The target was a copper-transporting ATPase, probably a single domain of it; these proteins use ATP to move copper across membranes. The binder was a nanobody. Structure prediction, not experiment, is the source of every pose and binding effect described here.

The site posed a mixed chemical problem. Two target helices offered small, greasy surface (A18, I23, A26, M54, A57, A58), but charged residues stood among it: R22 and R56 were positive, E53 and E60 negative. A binder therefore had to bury apolar side chains without leaving those charges badly matched.

Target sequence: MSERTLQVNGMTCEGCEASVSRILAAINGVEEVRASAPAGTVTVELSEDVPDEMLRAAVEGAGFSVAGD

Starting binder sequence: QVKLEESGGGLVQAGGSLRLSCAASERLSDYFNMAWFRQAPGAEREFVAVIIWRNGKTYYADSVKGRFTISRDNAKVTVYLQMNNLKREDTAVYFCAVFLIFEEYDTLYGSQYWGQGTQVTVSS

This is the structural model for those sequences.
Amino acid sequence: MSERTLQVNGMTCEGCEASVSRILAAINGVEEVRASAPAGTVTVELSEDVPDEMLRAAVEGAGFSVAGD
Amino acid sequence: QVKLEESGGGLVQAGGSLRLSCAASERLSDYFNMAWFRQAPGAEREFVAVIIWRNGKTYYADSVKGRFTISRDNAKVTVYLQMNNLKREDTAVYFCAVFLIFEEYDTLYGSQYWGQGTQVTVSS
Repeated sequence: MSERTLQVNGMTCEGCEASVSRILAAINGVEEVRASAPAGTVTVELSEDVPDEMLRAAVEGAGFSVAGD
Repeated sequence: QVKLEESGGGLVQAGGSLRLSCAASERLSDYFNMAWFRQAPGAEREFVAVIIWRNGKTYYADSVKGRFTISRDNAKVTVYLQMNNLKREDTAVYFCAVFLIFEEYDTLYGSQYWGQGTQVTVSS
């Protein structure tokens, strides 16, 4: 198991943490998701090598933004 | 269930070009991503490119940057992969994938769907 943390902006709504968590958990290889709106972070636990690009695309496709490249 | 149909694979000489297409079976909301992955014989599946449907933003694997372009048809749920300057190491089965974000009971969910793949073979 490996772990990655993304810096995520826009988690300002009621239930945004839960929504981000459910969305990312649907990606093959993502086992657990911990989202913190106050910290602006989303941490994922991975069972296989999930491309950073796919994690970013899922977050951005849902209407949030990922800081940095 | 979203069904994906890839086409455009085939045999091409090194240095050549090929264009893949992937069509979804139904109209989707704007909240989805379409991606290409590939798998060579005996290798693990590898990310190639993704397009975010909502805004058209793209990401590419380093191994294909500058040679491959992912694009979309705004009128249909169809994504393309233009592959230029093909090399023997690009030989693989290419898979289309959709990551769909949808709402049920005022709650957002994600779901991932895969096509069956199309073979690309690059000969010397």

Binder residues are numbered sequentially along the chain, not by an antibody scheme. In the starting design, CDR1 and CDR2 lay mostly over M54, A57 and E60. CDR3 reached across to R22, I23 and A26, and framework residues F37 and F47 covered P51 and M54. This was the first working design.

## Variant 1: N33Q

The binder with N33Q was predicted to be a much weaker hit than the working design, which stayed unchanged. N33, in CDR1, had used its side chain to hydrogen-bond the backbone of the target's A57, and had packed against that residue too. Q33 kept only faint contact with A57, A58 and G61. Binder residue F99 also shifted, leaving I23, A26 and A58 for M54. Glutamine has the same amide on a longer chain, so the extra length probably fitted poorly here.

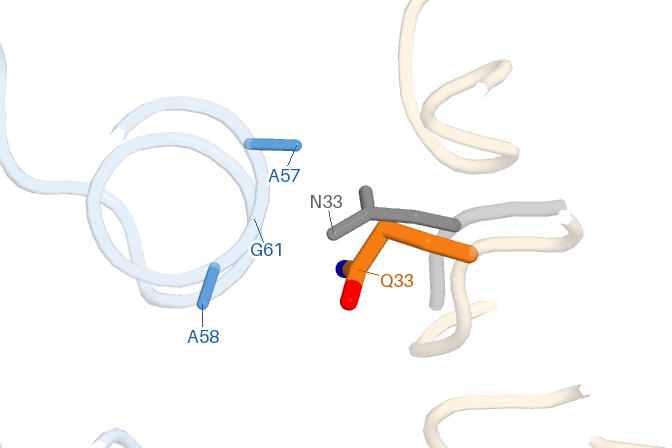
Close-up of N33Q, with the old side chain in gray, the new one in orange and target residues A57, A58 and G61 in blue. Only one of the repeated predictions is pictured each time, with dashes for its possible hydrogen bonds; only those that persist from model to model count as bonds in the text.

## Variant 2: Y109G

Y109G in the binder: likely a poorer binder than the working design, by the prediction, so Y109 was kept. This CDR3 tyrosine had packed against the target's R22. Glycine has no side chain, and only a trace of that contact survived. Elsewhere, F99 lost I23 and A26 while gaining M54. The likeliest reason is the loss of the aromatic ring that had covered R22.

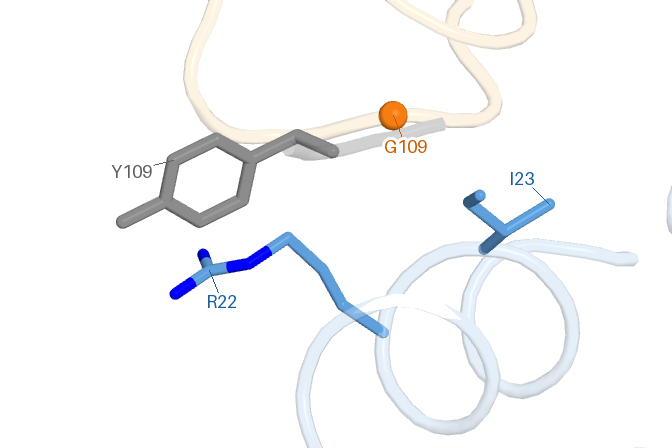
Close-up of Y109G beside target residues R22 and I23.

## Variant 3: F99Y, I101L and L108G

With F99Y, I101L and L108G swapped in together, the binder ended up predicted to bind about as well as the working design, and none of the three CDR3 edits was carried forward. F99 had packed on I23, A26, I27 and A58; Y99 packed on M54 instead. L101 still held I23 and G61, trading A62 for A58. G108 lost both the packing on S19 and I23 and the backbone hydrogen bond to R22. One possible compensation was a new salt bridge from the binder's K57 to the target's D69, though three simultaneous edits cannot be separated.

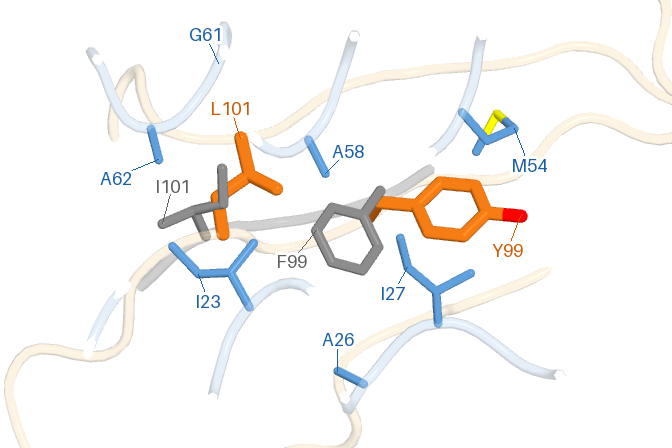
Close-up of F99Y and I101L with target residues I23, A26, I27, M54, A58, G61 and A62.

## Variant 4: Y31P, N33I and Q112L

One would expect the Y31P, N33I and Q112L variant to bind the target more tightly than the working design, according to the prediction. All three edits were carried forward. In CDR1, residue 31 touched the target only lightly before and after. I33 gave up the side-chain hydrogen bond to the backbone of A57 but still packed on that residue. In CDR3, L112 gave up a similar bond to the backbone of N28 and made only light contact with A26 and N28. T107 newly packed on A18 and S19. Greasy side chains may simply have suited this alanine-rich surface better, but the gain belongs to the set, not to any one edit.

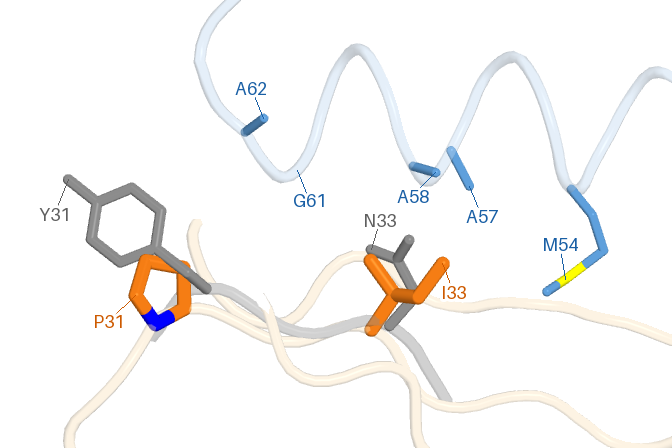
Close-up of Y31P and N33I with target residues M54, A57, A58, G61 and A62.

## Variant 5: Y59V and Y109F

For binding to the target, Y59V with Y109F was predicted to be very harmful, and the working design stood. Y59, in CDR2, had packed on E53, R56, A57 and E60 and hydrogen-bonded E60; Y109 had packed on R22. The prediction gave no trustworthy placement for the variant, so its new contacts cannot be read. Valine lacks both the ring and the hydroxyl of Y59, which offers a plausible reason, although the two edits were not tested apart.

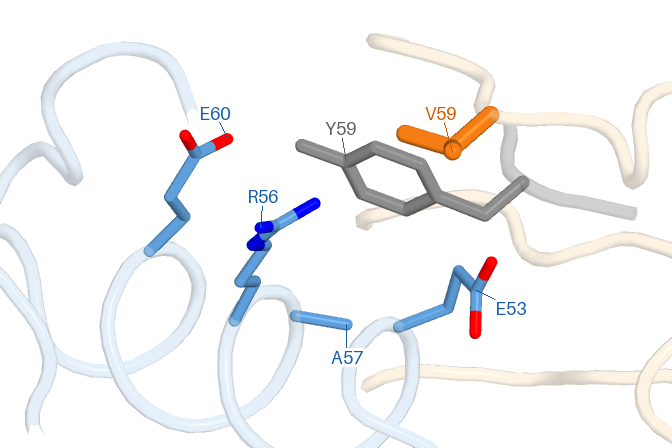
Close-up of Y59V with target residues E53, R56, A57 and E60.

## Variant 6: Y59E, L108E and Y109Q

The binder with Y59E, L108E and Y109Q was predicted to be a far weaker hit than the working design, and nothing was carried forward. Y59 had the contacts just described, L108 packed on S19 and I23 with a backbone hydrogen bond to S19, and Y109 covered R22. Again the modelled pose was too uncertain to interpret. E59 would have brought a negative charge towards E53 and E60, so repulsion is a reasonable suspicion, but the other two edits may have contributed.

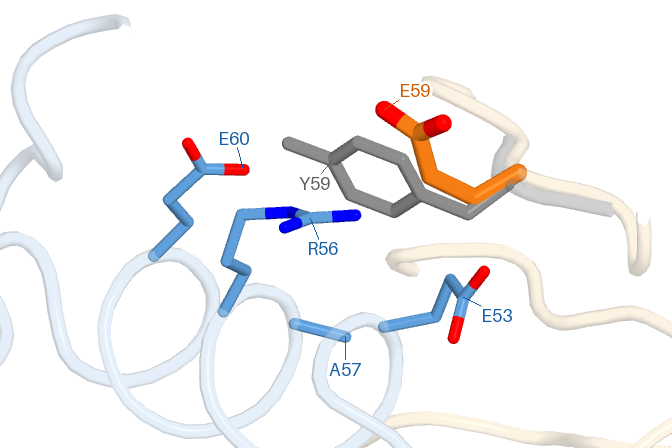
Close-up of Y59E, with the variant laid onto the earlier design's pose, and target residues E53, R56, A57 and E60.

## Variant 7: F99L

F99L in the binder: likely a better binder than the working design, as predicted, and the edit was carried forward. F99, in CDR3, had packed on I23, A26, I27 and A58. L99 kept only I27 and A58, while I33 in CDR1 gained contact with A58. This edit was made alone, so the predicted gain was its own. Leucine is smaller than phenylalanine but still greasy, and may have let its neighbours settle more closely; the contact list alone, shorter at this position, would not have forecast the gain.

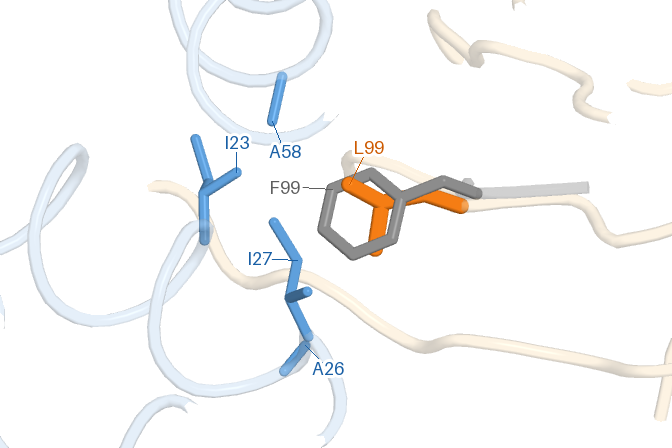
Close-up of F99L with target residues I23, A26, I27 and A58.

## Variant 8: L108W and L112R

With L108W and L112R swapped in, the binder ended up a much weaker binder in the prediction, and the working design was kept. In CDR3, W108 still packed on S19 but lost I23 and the backbone hydrogen bond to S19. R112 gained packing and a hydrogen bond at N28. Around them, I33 lost M54, F37 lost P51 and L99 lost I27, while the binder's E44 came close to the target's E48, a pairing of like charges. The large tryptophan may have disturbed the apolar packing, though the arginine could share the blame.

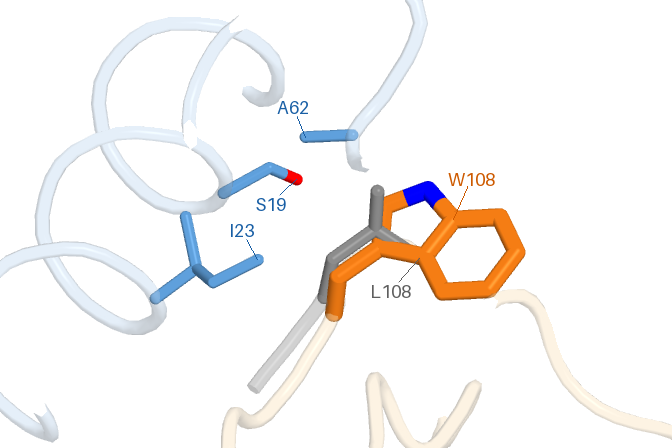
Close-up of L108W with target residues S19, I23 and A62.

## Variant 9: I52S, Y59S and G110S

One would expect the I52S, Y59S and G110S variant to bind the target far more weakly than the working design, on the model's evidence, and it was set aside. In CDR2, I52 had packed on A57 and E60, while Y59 spanned E53, R56, A57 and E60 and hydrogen-bonded E60. In CDR3, G110 had lightly touched R22, I23 and A26. No reliable pose emerged. Serine is small and polar, so two CDR2 residues would have lost most of their packing surface; the share due to G110S is unknown.

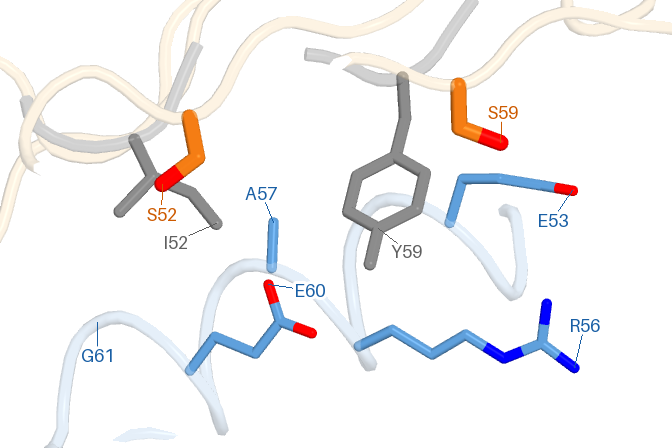
Close-up of I52S and Y59S with target residues E53, R56, A57, E60 and G61.

## Variant 10: G110A

For binding to the target, G110A was predicted to be harmful, and G110 stayed. This CDR3 glycine had made only light contact with R22, I23 and A26. A110 packed on I23, yet L99 lost its contact with I27. The edit stood alone, so the predicted cost was its own. Even one added methyl group may have been more than this tight spot could take.

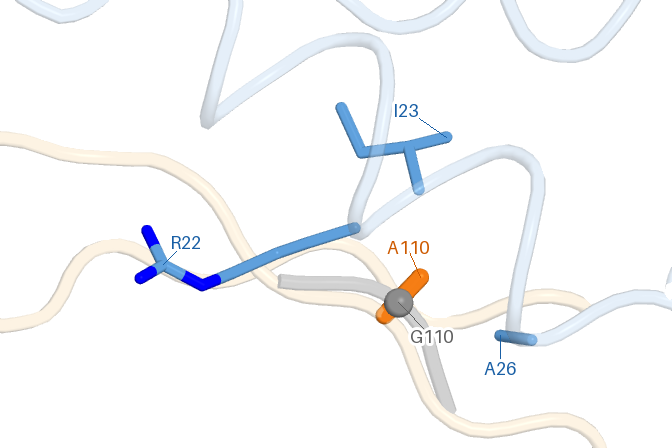
Close-up of G110A with target residues R22, I23 and A26.

## Variant 11: S111F

The binder with S111F was predicted to be a comparable hit to the working design, and the edit was not carried forward. S111, in CDR3, had only brushed the target's A26, and F111 did the same. A large aromatic ring brought no new contact, which suggests that the side chain pointed largely away from the target.

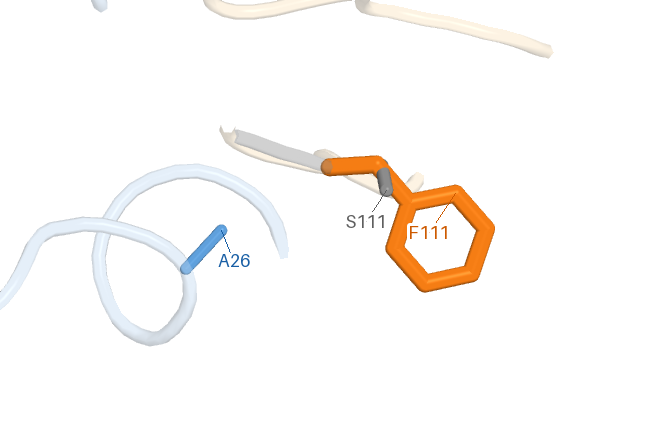
Close-up of S111F beside target residue A26.

## Variant 12: A35L and V50W

A35L and V50W in the binder: likely a far poorer binder than the working design, by prediction, so neither was kept. A35, in CDR1, had lightly touched M54; V50, in CDR2, had packed on E53, M54 and A57. The model could not place the variant with confidence. Both edits added bulk at the middle of the interface, where there was probably little spare room, but which one mattered more was not resolved.

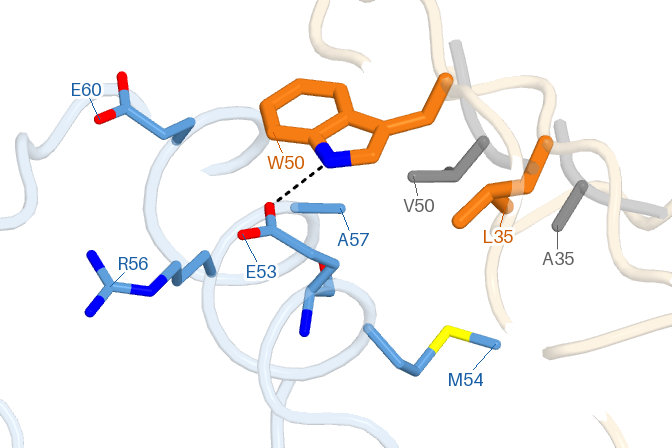
Close-up of A35L and V50W with target residues E53, M54, R56, A57 and E60.

## Variant 13: L99S and S111M

With L99S and S111M swapped in, the binder ended up a far weaker binder in the prediction, and L99 and S111 remained. L99 had packed on I27 and A58, while S111 only grazed A26. No dependable pose was available for the variant. Replacing greasy leucine with small, polar serine is the likelier cause, since position 111 had tolerated phenylalanine, but methionine there was never tried alone.

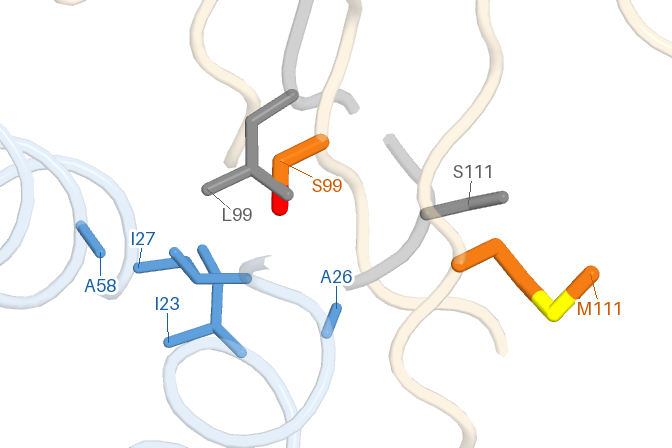
Close-up of L99S and S111M with target residues I23, A26, I27 and A58.

## Variant 14: F102L and T107L

One would expect the F102L and T107L variant to bind the target more tightly than the working design, as modelled, and both CDR3 edits were carried forward. Residue 102 had no steady contact with the target before or after. T107 had hydrogen-bonded R22; L107 packed on R22 and G15 instead. The backbones of L108 and G110 each gained a hydrogen bond to R22. Leucine's larger apolar surface may have helped at 107, though F102L could have acted indirectly through the loop.

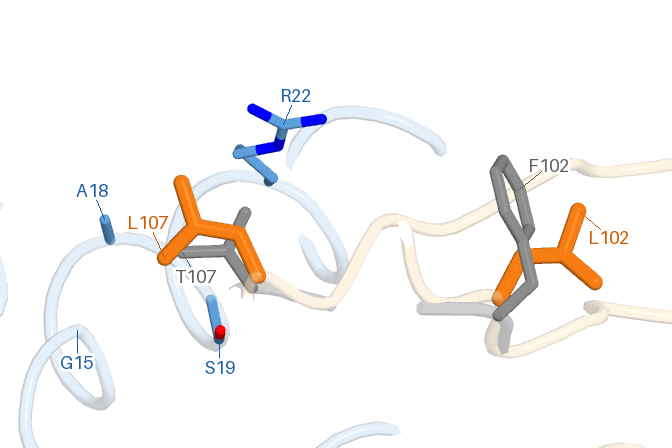
Close-up of F102L and T107L with target residues G15, A18, S19 and R22.

## Variant 15: D106G and G110L

For binding to the target, D106G with G110L was predicted to be very harmful, and neither edit was kept. D106, in CDR3, had no steady contact with the target. G110 had joined its backbone to that of R22 by a hydrogen bond. The variant's pose could not be trusted. Leucine's bulk at 110 is a natural suspect, given the predicted cost of alanine there, but this pair alone could not prove it.

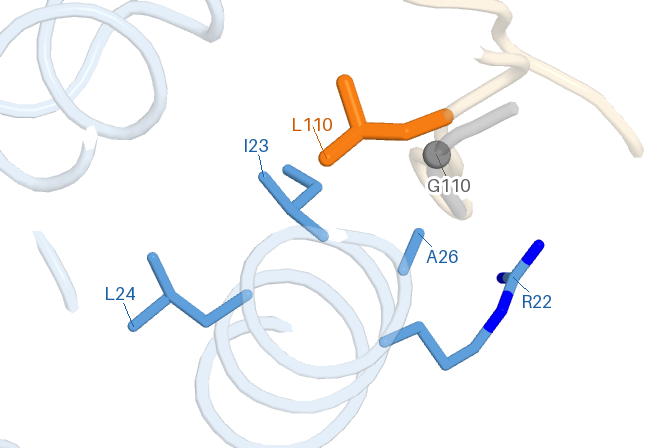
Close-up of G110L with target residues R22, I23, L24 and A26.

## Variant 16: Y109F and L112N

The binder with Y109F and L112N was predicted to be a weaker hit than the working design, which stayed in place. In CDR3, F109 still packed on R22, and N112 still touched A26 and N28 lightly, losing I27. The backbone hydrogen bonds from L108 and G110 to R22 disappeared. Putting a polar side chain at 112 may have cost some apolar contact, but the losses at these two positions were small and the contacts do not settle the cause.

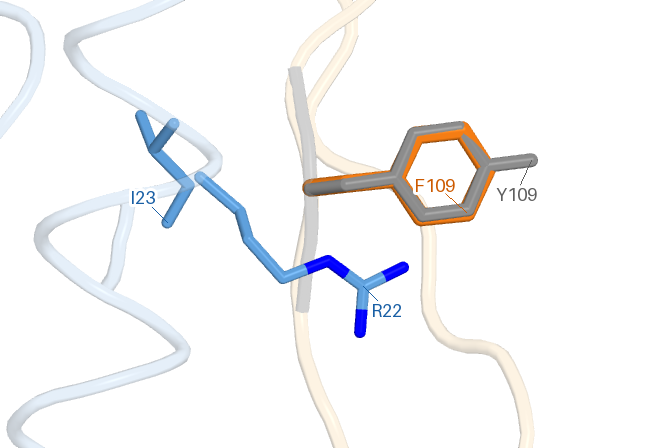
Close-up of Y109F with target residues R22 and I23.

## Variant 17: L107T and L112Q

L107T and L112Q in the binder: likely a poorer binder than the working design, so the model said, and both leucines stayed. These edits restored the starting residues at two CDR3 positions. T107 regained a hydrogen bond to R22 and kept packing on G15; Q112 regained its side-chain bond to the backbone of N28. Meanwhile F37 lost P51, L108 lost its backbone bond to R22, and W114 lost a hydrogen bond to N28. Less greasy surface may have outweighed the recovered polar contacts.

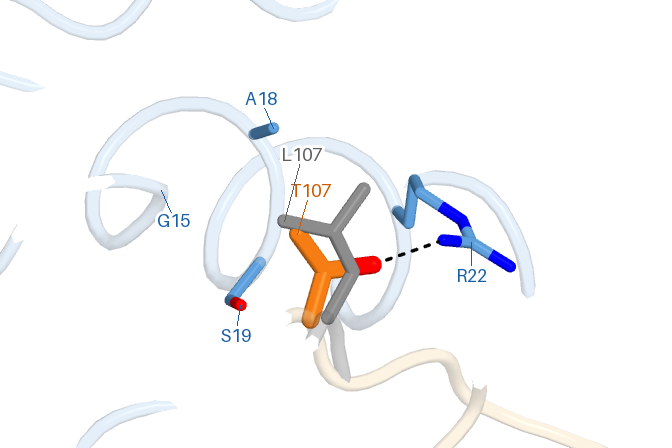
Close-up of L107T with target residues G15, A18, S19 and R22.

## Variant 18: D106G

With D106G swapped in alone, the binder ended up binding about as well as the working design, according to the prediction, and D106 was retained. Neither aspartate nor glycine made steady contact with the target. L107 lost its packing on R22, without a clear predicted penalty. Since D106G was nearly neutral by itself, G110L becomes the stronger suspect in the earlier pairing.

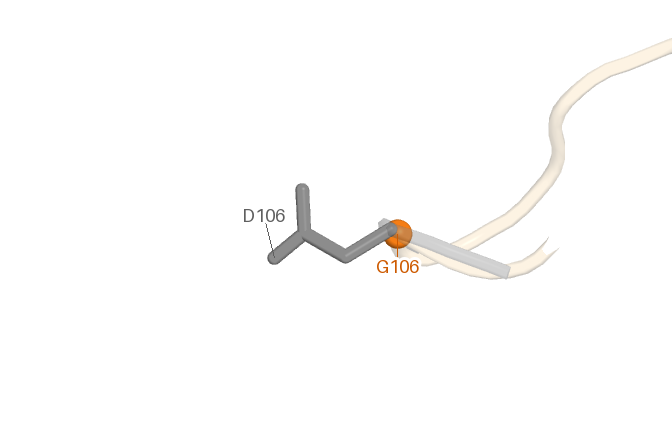
Close-up of D106G, where no target residue is close enough to be drawn.

## Variant 19: S111E

One would expect the S111E variant to bind the target about as tightly as the working design, again as a prediction, and S111 was kept. E111 brushed A26 just as serine had. G110 lost its backbone hydrogen bond to R22, with no clear predicted effect. A negative charge was probably tolerated because this side chain met so little of the target.

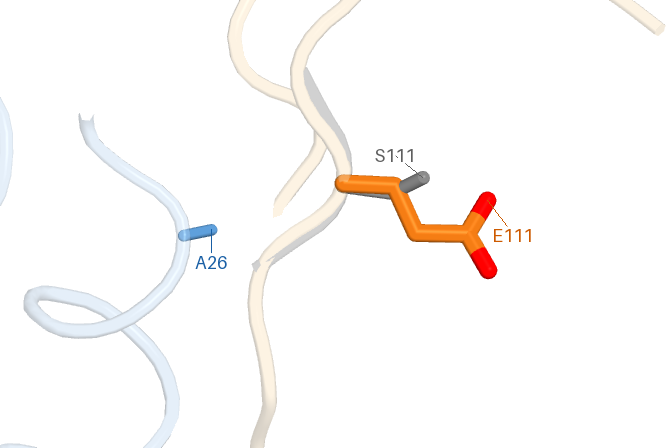
Close-up of S111E beside target residue A26.

## The final design

The best design overall was the one reached with F102L and T107L. It carried Y31P, N33I, F99L, F102L, T107L and Q112L, and was predicted to bind far better than the starting binder.

Final binder sequence: QVKLEESGGGLVQAGGSLRLSCAASERLSDPFIMAWFRQAPGAEREFVAVIIWRNGKTYYADSVKGRFTISRDNAKVTVYLQMNNLKREDTAVYFCAVLLILEEYDLLYGSLYWGQGTQVTVSS

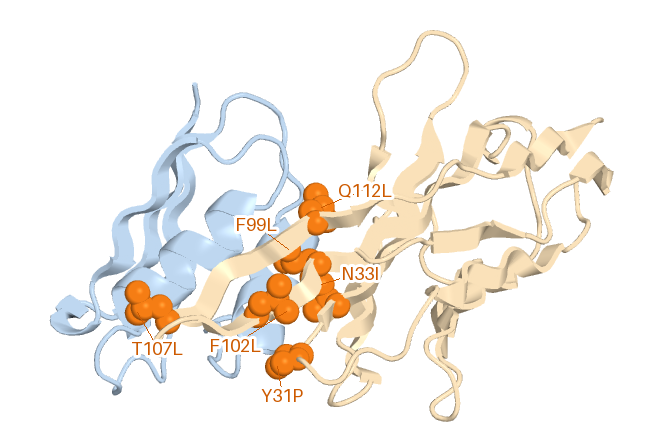
The whole final complex, with the target in pale blue, the binder in pale orange and the side chains that differ from the start as orange spheres.

## What this target wants from a binder

The predictions favored a greasy centre with a few well-placed polar contacts at its edge. At 33, compact isoleucine served in the best design, packing on M54, A57 and A58, while longer glutamine was strongly disfavored. At 99, leucine was the clearest single gain; serine appeared only in a pair that fared very badly. Leucine at 107 and 112 was also favored, although every test of those positions came with other edits.

Y59 deserved protection. It packed across E53, R56, A57 and E60, with hydrogen bonds to E60 and D69 in the final model, and every set that replaced it was predicted to do far worse. Nearby, K57 suited the acidic E60 and D69. Y109 gave an aromatic cover for R22: removing it was costly, while phenylalanine was never tested alone. I52, V50 and A35 are best left alone until single edits say more.

G110 should stay glycine, since even alanine was predicted to hurt. L108 is less certain: glycine was tolerated within one set, whereas glutamate and tryptophan came in sets that failed badly. Positions 106 and 111 offered little to gain, as D106G, S111F and S111E alone changed almost nothing.

What the predictions warned against, then, was extra bulk in tight places, lost apolar surface at the centre, and negative charge near E53 and E60. They also showed that counting contacts is not enough: F99L touched fewer target residues and was still predicted to bind better.